Minibinder design against a DUF1307 domain-containing protein

The target is a DUF1307 domain-containing protein from Bacillota.

Target sequence: MKRILTFCLLSLFLLTGCSKETQTTLCKGSINNRDIEISIIGTDKIQKITQKNTTNTLNMNEDDIKKWVKILKDNYNEFEGIDYSSKIEKNELIETITIDTSKAKPEAYEVLGLEIDSQKTKKVVLNFSSTVKKLEKSGFKCVDK

Starting binder: MKFEVEGDKSEESAEALLEFLEKIIAGNKKAEKILEKLLGKKPTFASVIQASHVIIGLLSQEN

Here is the predicted structure of the unmutated complex.
Amino acid sequence: MKRILTFCLLSLFLLTGCSKETQTTLCKGSINNRDIEISIIGTDKIQKITQKNTTNTLNMNEDDIKKWVKILKDNYNEFEGIDYSSKIEKNELIETITIDTSKAKPEAYEVLGLEIDSQKTKKVVLNFSSTVKKLEKSGFKCVDK
Amino acid sequence: MKFEVEGDKSEESAEALLEFLEKIIAGNKKAEKILEKLLGKKPTFASVIQASHVIIGLLSQEN
């Protein structure tokens, strides 16, 4: 039923209007002995960033890790546009942090440690290509998806 | 001295996280120096959050 899919695409244009195609870039690296994966989604402007941190917890106190991630969850989720979740597996902590640029305010970027490119304004706009370039300069390996 | 984040929760939350960090690094002089350097003289809620990620990573690599 391939022809039915074509007709549904026309309905989408009527509902949402024409917008630029979104793209996804996946960047992988390591910081402070933690494996980092960063997914960047948007057009020429970033719409969403998802960061996944994997930490080896073999020699760490499990109750301390549980307390830390609970504190982070309670604090990150106070900021509109941030979603924080974690999963404790055998000898691993997996954290997932998402920021939605349509909702997030400058203080959300500050608490995430993201460099805000402007002395300017209340509204933060993140350029897609320059952000990927900064990650590559920091040692991340980025691939378009 | 006071953190400039929305509401009193942010102030309490930053203090709770800092107390937690100080507890888990107690006696670890390398980690104590690193935390002090990361926070500097005027810790903010954001700086305490970021410092916690660095400290956890440091403790993870120390066996």
């Amino acid at each position: 039923m391939k022809r039915i899919l074509t007709f549904c695409l026309l309905s989408l244009f009527l509902l949402t209007g024409c917008s630029k195609e979104t793209q996804t870039t996946l960047c992988k690296g390591s910081i402070n002995n933690r494996d980092i994966e960063i997914s960047i989604i948007g057009t020429d402007k970033i719409q969403k960033i998802t960061q996944k941190n994997t930490t080896n917890t073999l020699n760490m106190n499990e109750d301390d890790i549980k307390k830390w991630v609970k504190i982070l969850k309670d604090n990150y989720n106070e900021f509109e546009g941030i979603d924080y979740s974690s999963k404790i597996e055998k000898n691993e902590l997996i954290e997932t942090i998402t920021i939605d640029t349509s909702k997030a305010k400058p203080e959300a970027y500050e608490v995430l440690g993201l460099e805000i490119d402007s002395q300017k304004t209340k509204k933060v706009v993140l350029n897609f290509s320059s952000t990927v370039k900064k990650l590559e300069k920091s040692g991340f390996k980025c691939v378009d998806k | 001295m006071k953190f400039e984040v929305e509401g009193d929760k942010s102030e309490e939350s930053a203090e709770a996280l800092l107390e937690f960090l100080e507890k888990i690094i107690a006696g670890n002089k390398k980690a104590e120096k690193i935390l002090e350097k990361l926070l500097g003289k005027k810790p903010t809620f954001a700086s305490v959050i970021q410092a916690s990620h660095v400290i956890i990573g440091l403790l993870s690599q120390e066996n």

All structures and binding effects described here are computational predictions, not measurements.

Trial 1. A16E changes an alanine in the binder's first helix that has no steady contact with the target. Following this swap, the target is predicted to be bound better than by the starting design. E16 rests against target I71, and binder S60 gains contact with target M60. The longer side chain probably helps by covering a hydrophobic surface that alanine cannot reach. The variant becomes the incumbent.

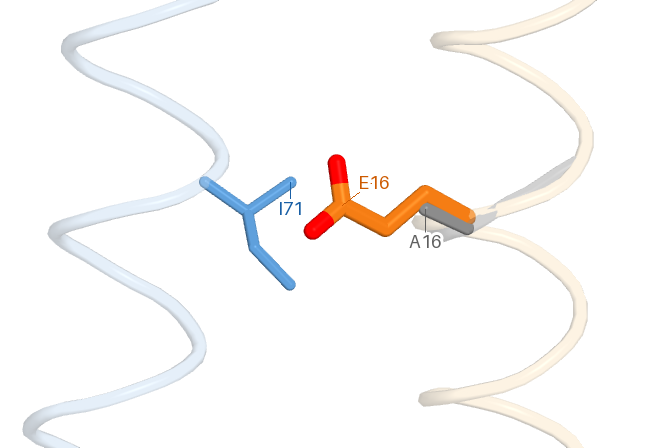
A16E beside target I71, with the old side chain gray, the new one orange and target residues blue. These views use one predicted model apiece and draw its polar contacts as dashes; the text goes by what most predictions agree on, which may be fewer bonds.

Trial 2. G57A adds a methyl group in the third helix, where glycine only grazes target N32, N33 and R34. The predicted effect on binding is roughly neutral. A57 leans on target R34, but binder H53 loses its backbone hydrogen bond to that residue, and binder S60 loses its bond to the target's N56 backbone. The gain and losses may cancel, and the incumbent stays.

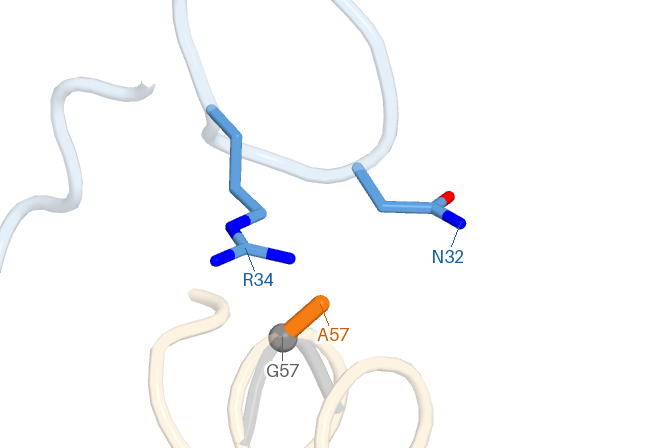
G57A with target N32 and R34.

Trial 3. S13A+I34L+I49A alters all three helices. Binder S13 hydrogen-bonds to target N75, I34 has no steady target contact, and I49 sits against target L72, Y76 and V111. Under these swaps, the modelled interface becomes stronger. A13 packs against N75, L34 stays off the target, and A49 only brushes L72 and Y76. Binder F45 trades target F79 for Y76, while binder H53 gains a hydrogen bond to target E95 and loses its backbone bond to R34. Smaller side chains may let the helices settle differently, though no single swap can be credited. All three are carried forward.

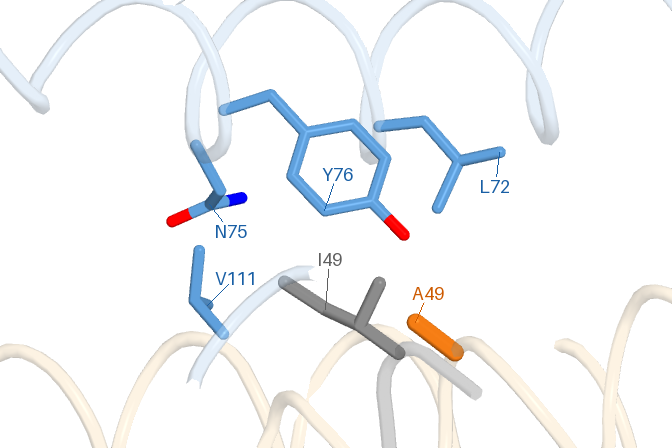
I49A with target L72, N75, Y76 and V111.

Trial 4. A13I+I24T+E62R replaces the binder's contacts with target N75 (A13) and D64 (I24), along with a tail residue that skims target N59. In the prediction, this combination seems to hurt binding badly. The variant cannot be placed reliably on the target, so there are no new contacts to read. Crowding at position 13 is one possibility, but the swaps are not separated. The incumbent stays.

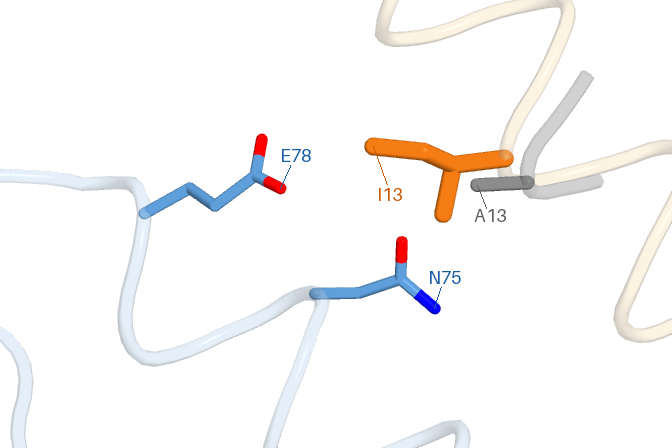
A13I with target N75 and E78.

Trial 5. A13V alone enlarges the alanine that lies against target N75. Think of it as a large downgrade to predicted binding. V13 still touches N75, and binder S60 loses its hydrogen bond to the target's N56 backbone. Those small changes hardly explain the drop. A beta-branched residue may fit poorly in this close approach, and it also favors a helix less than alanine does. A13 is kept.

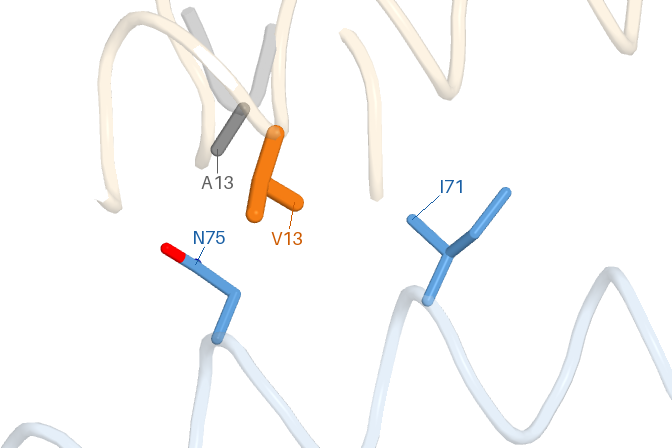
A13V with target I71 and N75.

Trial 6. F45D replaces a third-helix aromatic ring that packs against target N75, Y76 and V111. When binding is computed for this variant, the result is a heavy loss relative to the incumbent. No dependable complex emerges. Aspartate removes the ring and puts a charge on a largely nonpolar patch, which suggests that F45 is an anchor. It stays.

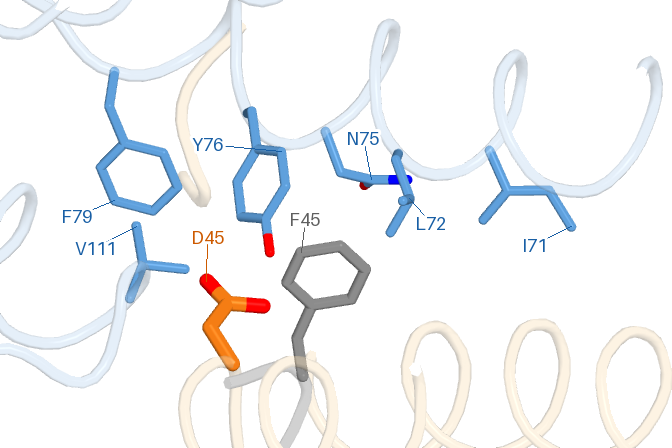
F45D, overlaid on the earlier pose, with target L72, N75, Y76, F79 and V111.

Trial 7. E16R reverses the charge of the binder residue lying on target I71. Following this swap, predicted binding is better than the incumbent's. R16 keeps the I71 contact. Elsewhere, binder S10 gains a hydrogen bond to target N75, binder I56 reaches target I65, and binder S60 moves its hydrogen bond from target N56 to N33. Since both glutamate and arginine improve on alanine, reach probably matters here. A positive charge may also suit nearby target D74, although no salt bridge appears. This variant is the new incumbent.

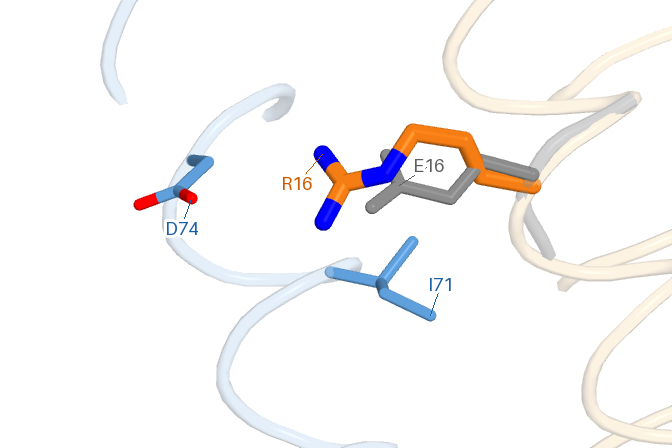
E16R with target I71 and D74.

Trial 8. A46S+Q61R+E62A changes binder residues that touch target V111, touch N33 and graze N59, respectively. The computed effect is strongly unfavorable for binding. The binder shifts, leaving S46 without a steady partner and R61 and A62 only just reaching target K134. Binder F20, I24 and I56 lose their contacts with target I71, D64 and I65. That widespread loss of packing probably explains the drop, though which swap causes it is unclear. None is kept.

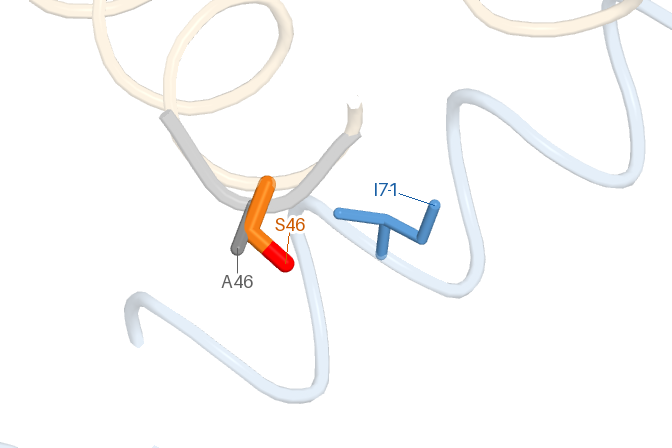
A46S with target I71, the old binder overlaid on the new pose.

Trial 9. L17N+L59D+E62L involves binder L17, which rests on target I71, and binder L59 and E62, which lightly touch target M60 and N59. Under these swaps, the interface is expected to become much weaker. The prediction settles on no trustworthy arrangement. Making two helical leucines polar could damage both the interface and the binder's own fold, but the individual effects are unknown. The incumbent stands.

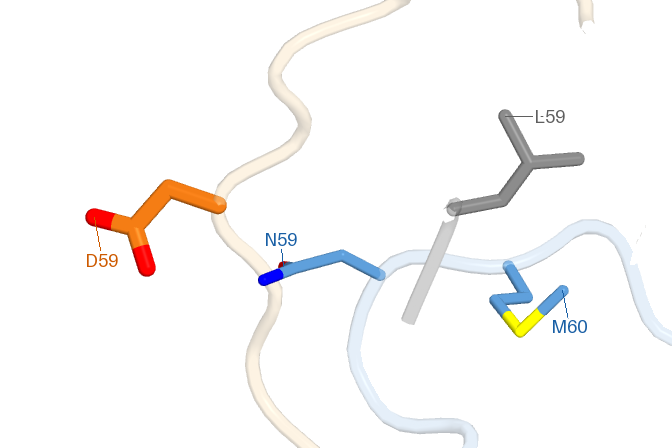
L59D, overlaid on the earlier pose, with target N59 and M60.

Trial 10. I56Q changes a third-helix residue nestled among target M60, I65 and W68. The swap seems to do severe harm to modelled binding. Q56 still meets M60 and W68 but not I65, and binder R16 comes away from target I71. A polar amide is probably a poor substitute for isoleucine in this hydrophobic cluster. I56 is retained.

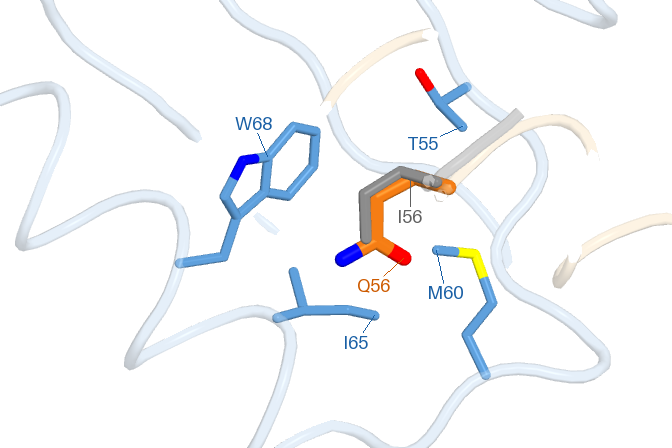
I56Q with target T55, M60, I65 and W68.

Trial 11. F20I replaces the first-helix ring that lies across target D64, K67, W68 and I71. This counts as a downgrade to predicted binding. I20 touches the same residues, and binder L17 even gains target W68 and L72, but binder I56 loses target I65. The flat ring probably covers this surface better than a smaller, branched side chain does, even with the same partners. F20 stays.

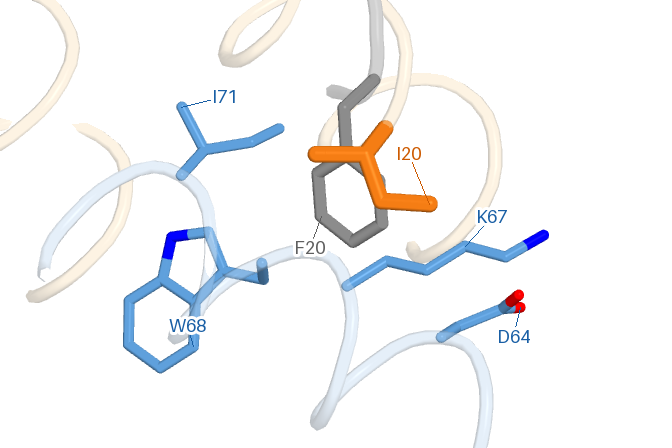
F20I with target D64, K67, W68 and I71.

Trial 12. H53Y changes a binder residue that touches target R34 and W68, hydrogen-bonds to E95 and makes a backbone hydrogen bond with R34. Computed binding for this variant comes out about level with the incumbent. Y53 keeps the packing and the E95 bond, adds contact with target L72 and loses the backbone bond. Either ring appears adequate, perhaps because both combine a flat face with a hydrogen-bond donor. The incumbent keeps H53.

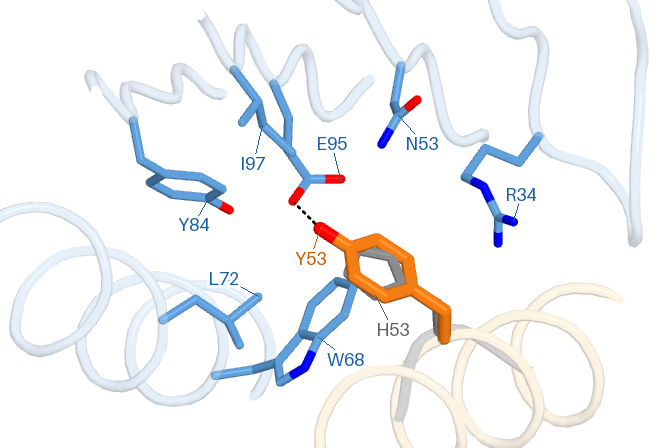
H53Y with target R34, W68, L72 and E95.

Trial 13. S10H+A46Y+N63I replaces binder S10, hydrogen-bonded to target N75, A46, packed against target V111, and N63, in glancing contact with target N59. Following these swaps, the target is predicted to be bound far worse than by the incumbent. The binder's position becomes too uncertain to assign contacts. Rings may be too bulky at positions 10 and 46, but neither is tested alone. The swaps are dropped.

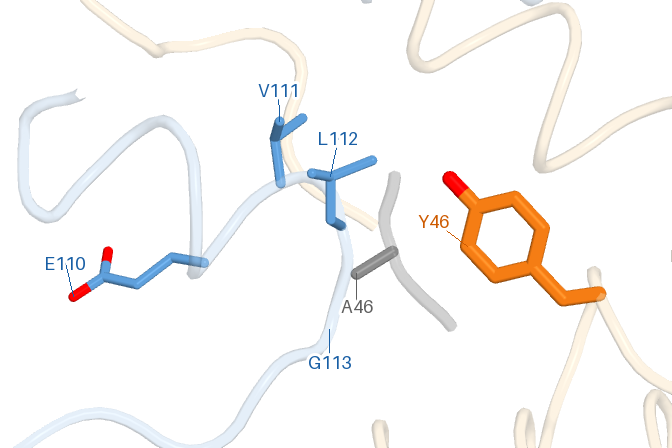
A46Y, overlaid on the earlier pose, with target E110, V111, L112 and G113.

Trial 14. K9N changes the first-helix lysine that lies along target E78 and forms a salt bridge with it. The predicted effect on binding is sharply unfavorable. N9 touches target F79 instead, and binder I56 loses target I65. Asparagine is short and neutral, so the lost charge pair is the likely cause. K9 remains.

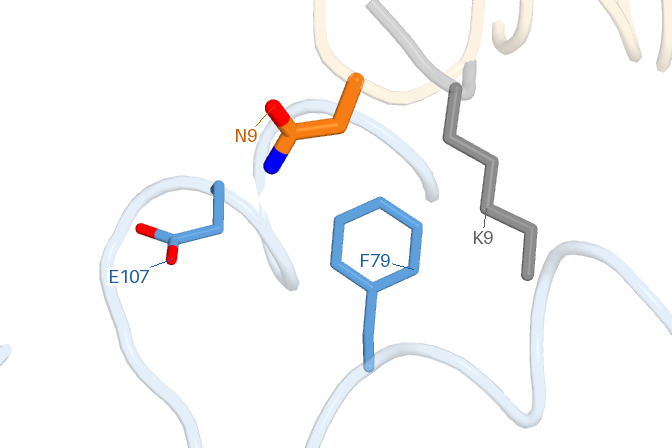
K9N with target F79 and E107, the old binder overlaid on the new pose.

Trial 15. E6R reverses the charge of a binder loop residue that sits near the like-charged target E107. Under this swap, the modelled interface becomes far weaker. No credible binding geometry is found. Removing a repulsion would ordinarily be expected to help, and the contacts do not explain the result. The incumbent keeps E6.

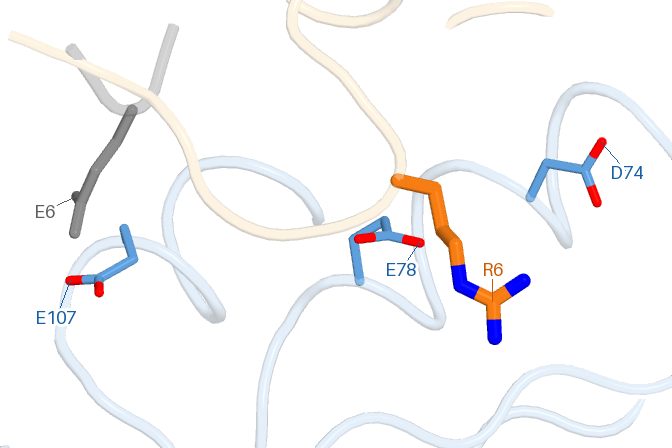
E6R, overlaid on the earlier pose, with target D74, E78 and E107.

Trial 16. E6Q+I24L+A46L changes the same glutamate near target E107, together with the binder residues touching target D64 and V111. The set seems to hurt predicted binding greatly. Q6 has no steady contact, L24 still meets D64, and L46 spreads over target Y76, F79, E107, A108 and E110. However, binder F45 loses target V111, S10 loses its bond to target N75, and I56 loses target I65. The leucine at 46 may displace better contacts than it makes, though the other swaps could contribute. None is carried forward.

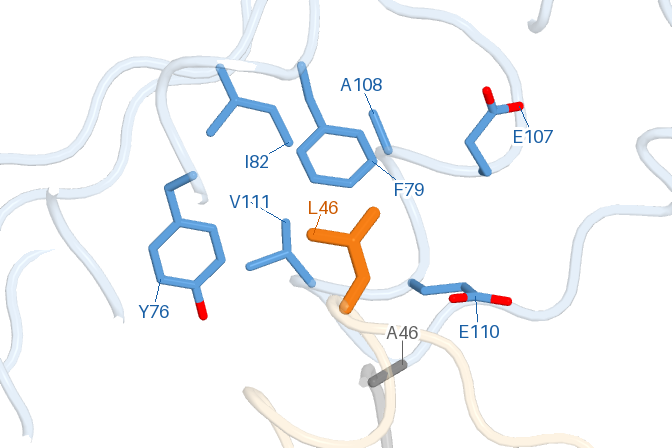
A46L with target Y76, F79, E107, A108, E110 and V111.

The best design overall comes from trial 7 and carries S13A+A16R+I34L+I49A relative to the start. It is predicted to bind far better than the starting design, with a confidently modelled interface.

Final binder: MKFEVEGDKSEEAAERLLEFLEKIIAGNKKAEKLLEKLLGKKPTFASVAQASHVIIGLLSQEN

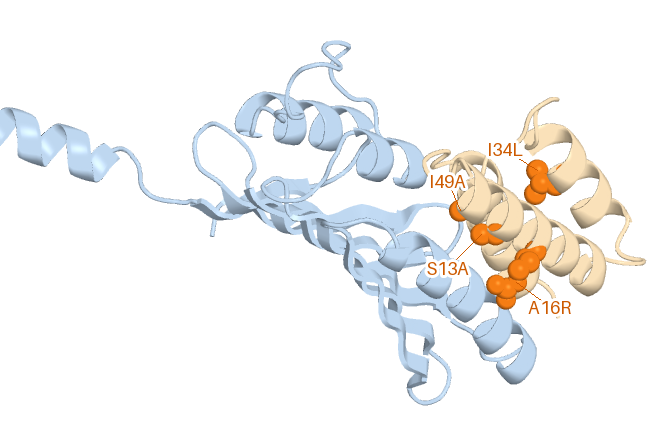
The final complex, with the target pale blue, the binder pale orange and side chains that differ from the start as orange spheres.

The predictions favor a binder whose first and third helices cover the target's helical surface around W68, I71, N75 and Y76. Three hydrophobic binder residues appear to carry the interface: aromatic F20 over target W68 and I71, aromatic F45 against target L72, Y76 and V111, and aliphatic I56 among target M60, I65 and W68. Around them, the predictions favor lysine at binder position 9 to pair with target E78, a long side chain at 16 (arginine is the best tried), and a hydrogen-bonding ring at 53 facing target E95. Alanine suits position 13. Small residues at 10, 46 and 49 also belong to the best design, though the evidence there comes from combined swaps.

The predictions disfavor polar replacements at 45 and 56, loss of the ring at 20 or the lysine at 9, beta-branching at 13, and arginine at 6. Extra contacts or an apparently better charge match do not by themselves improve predicted binding to this target.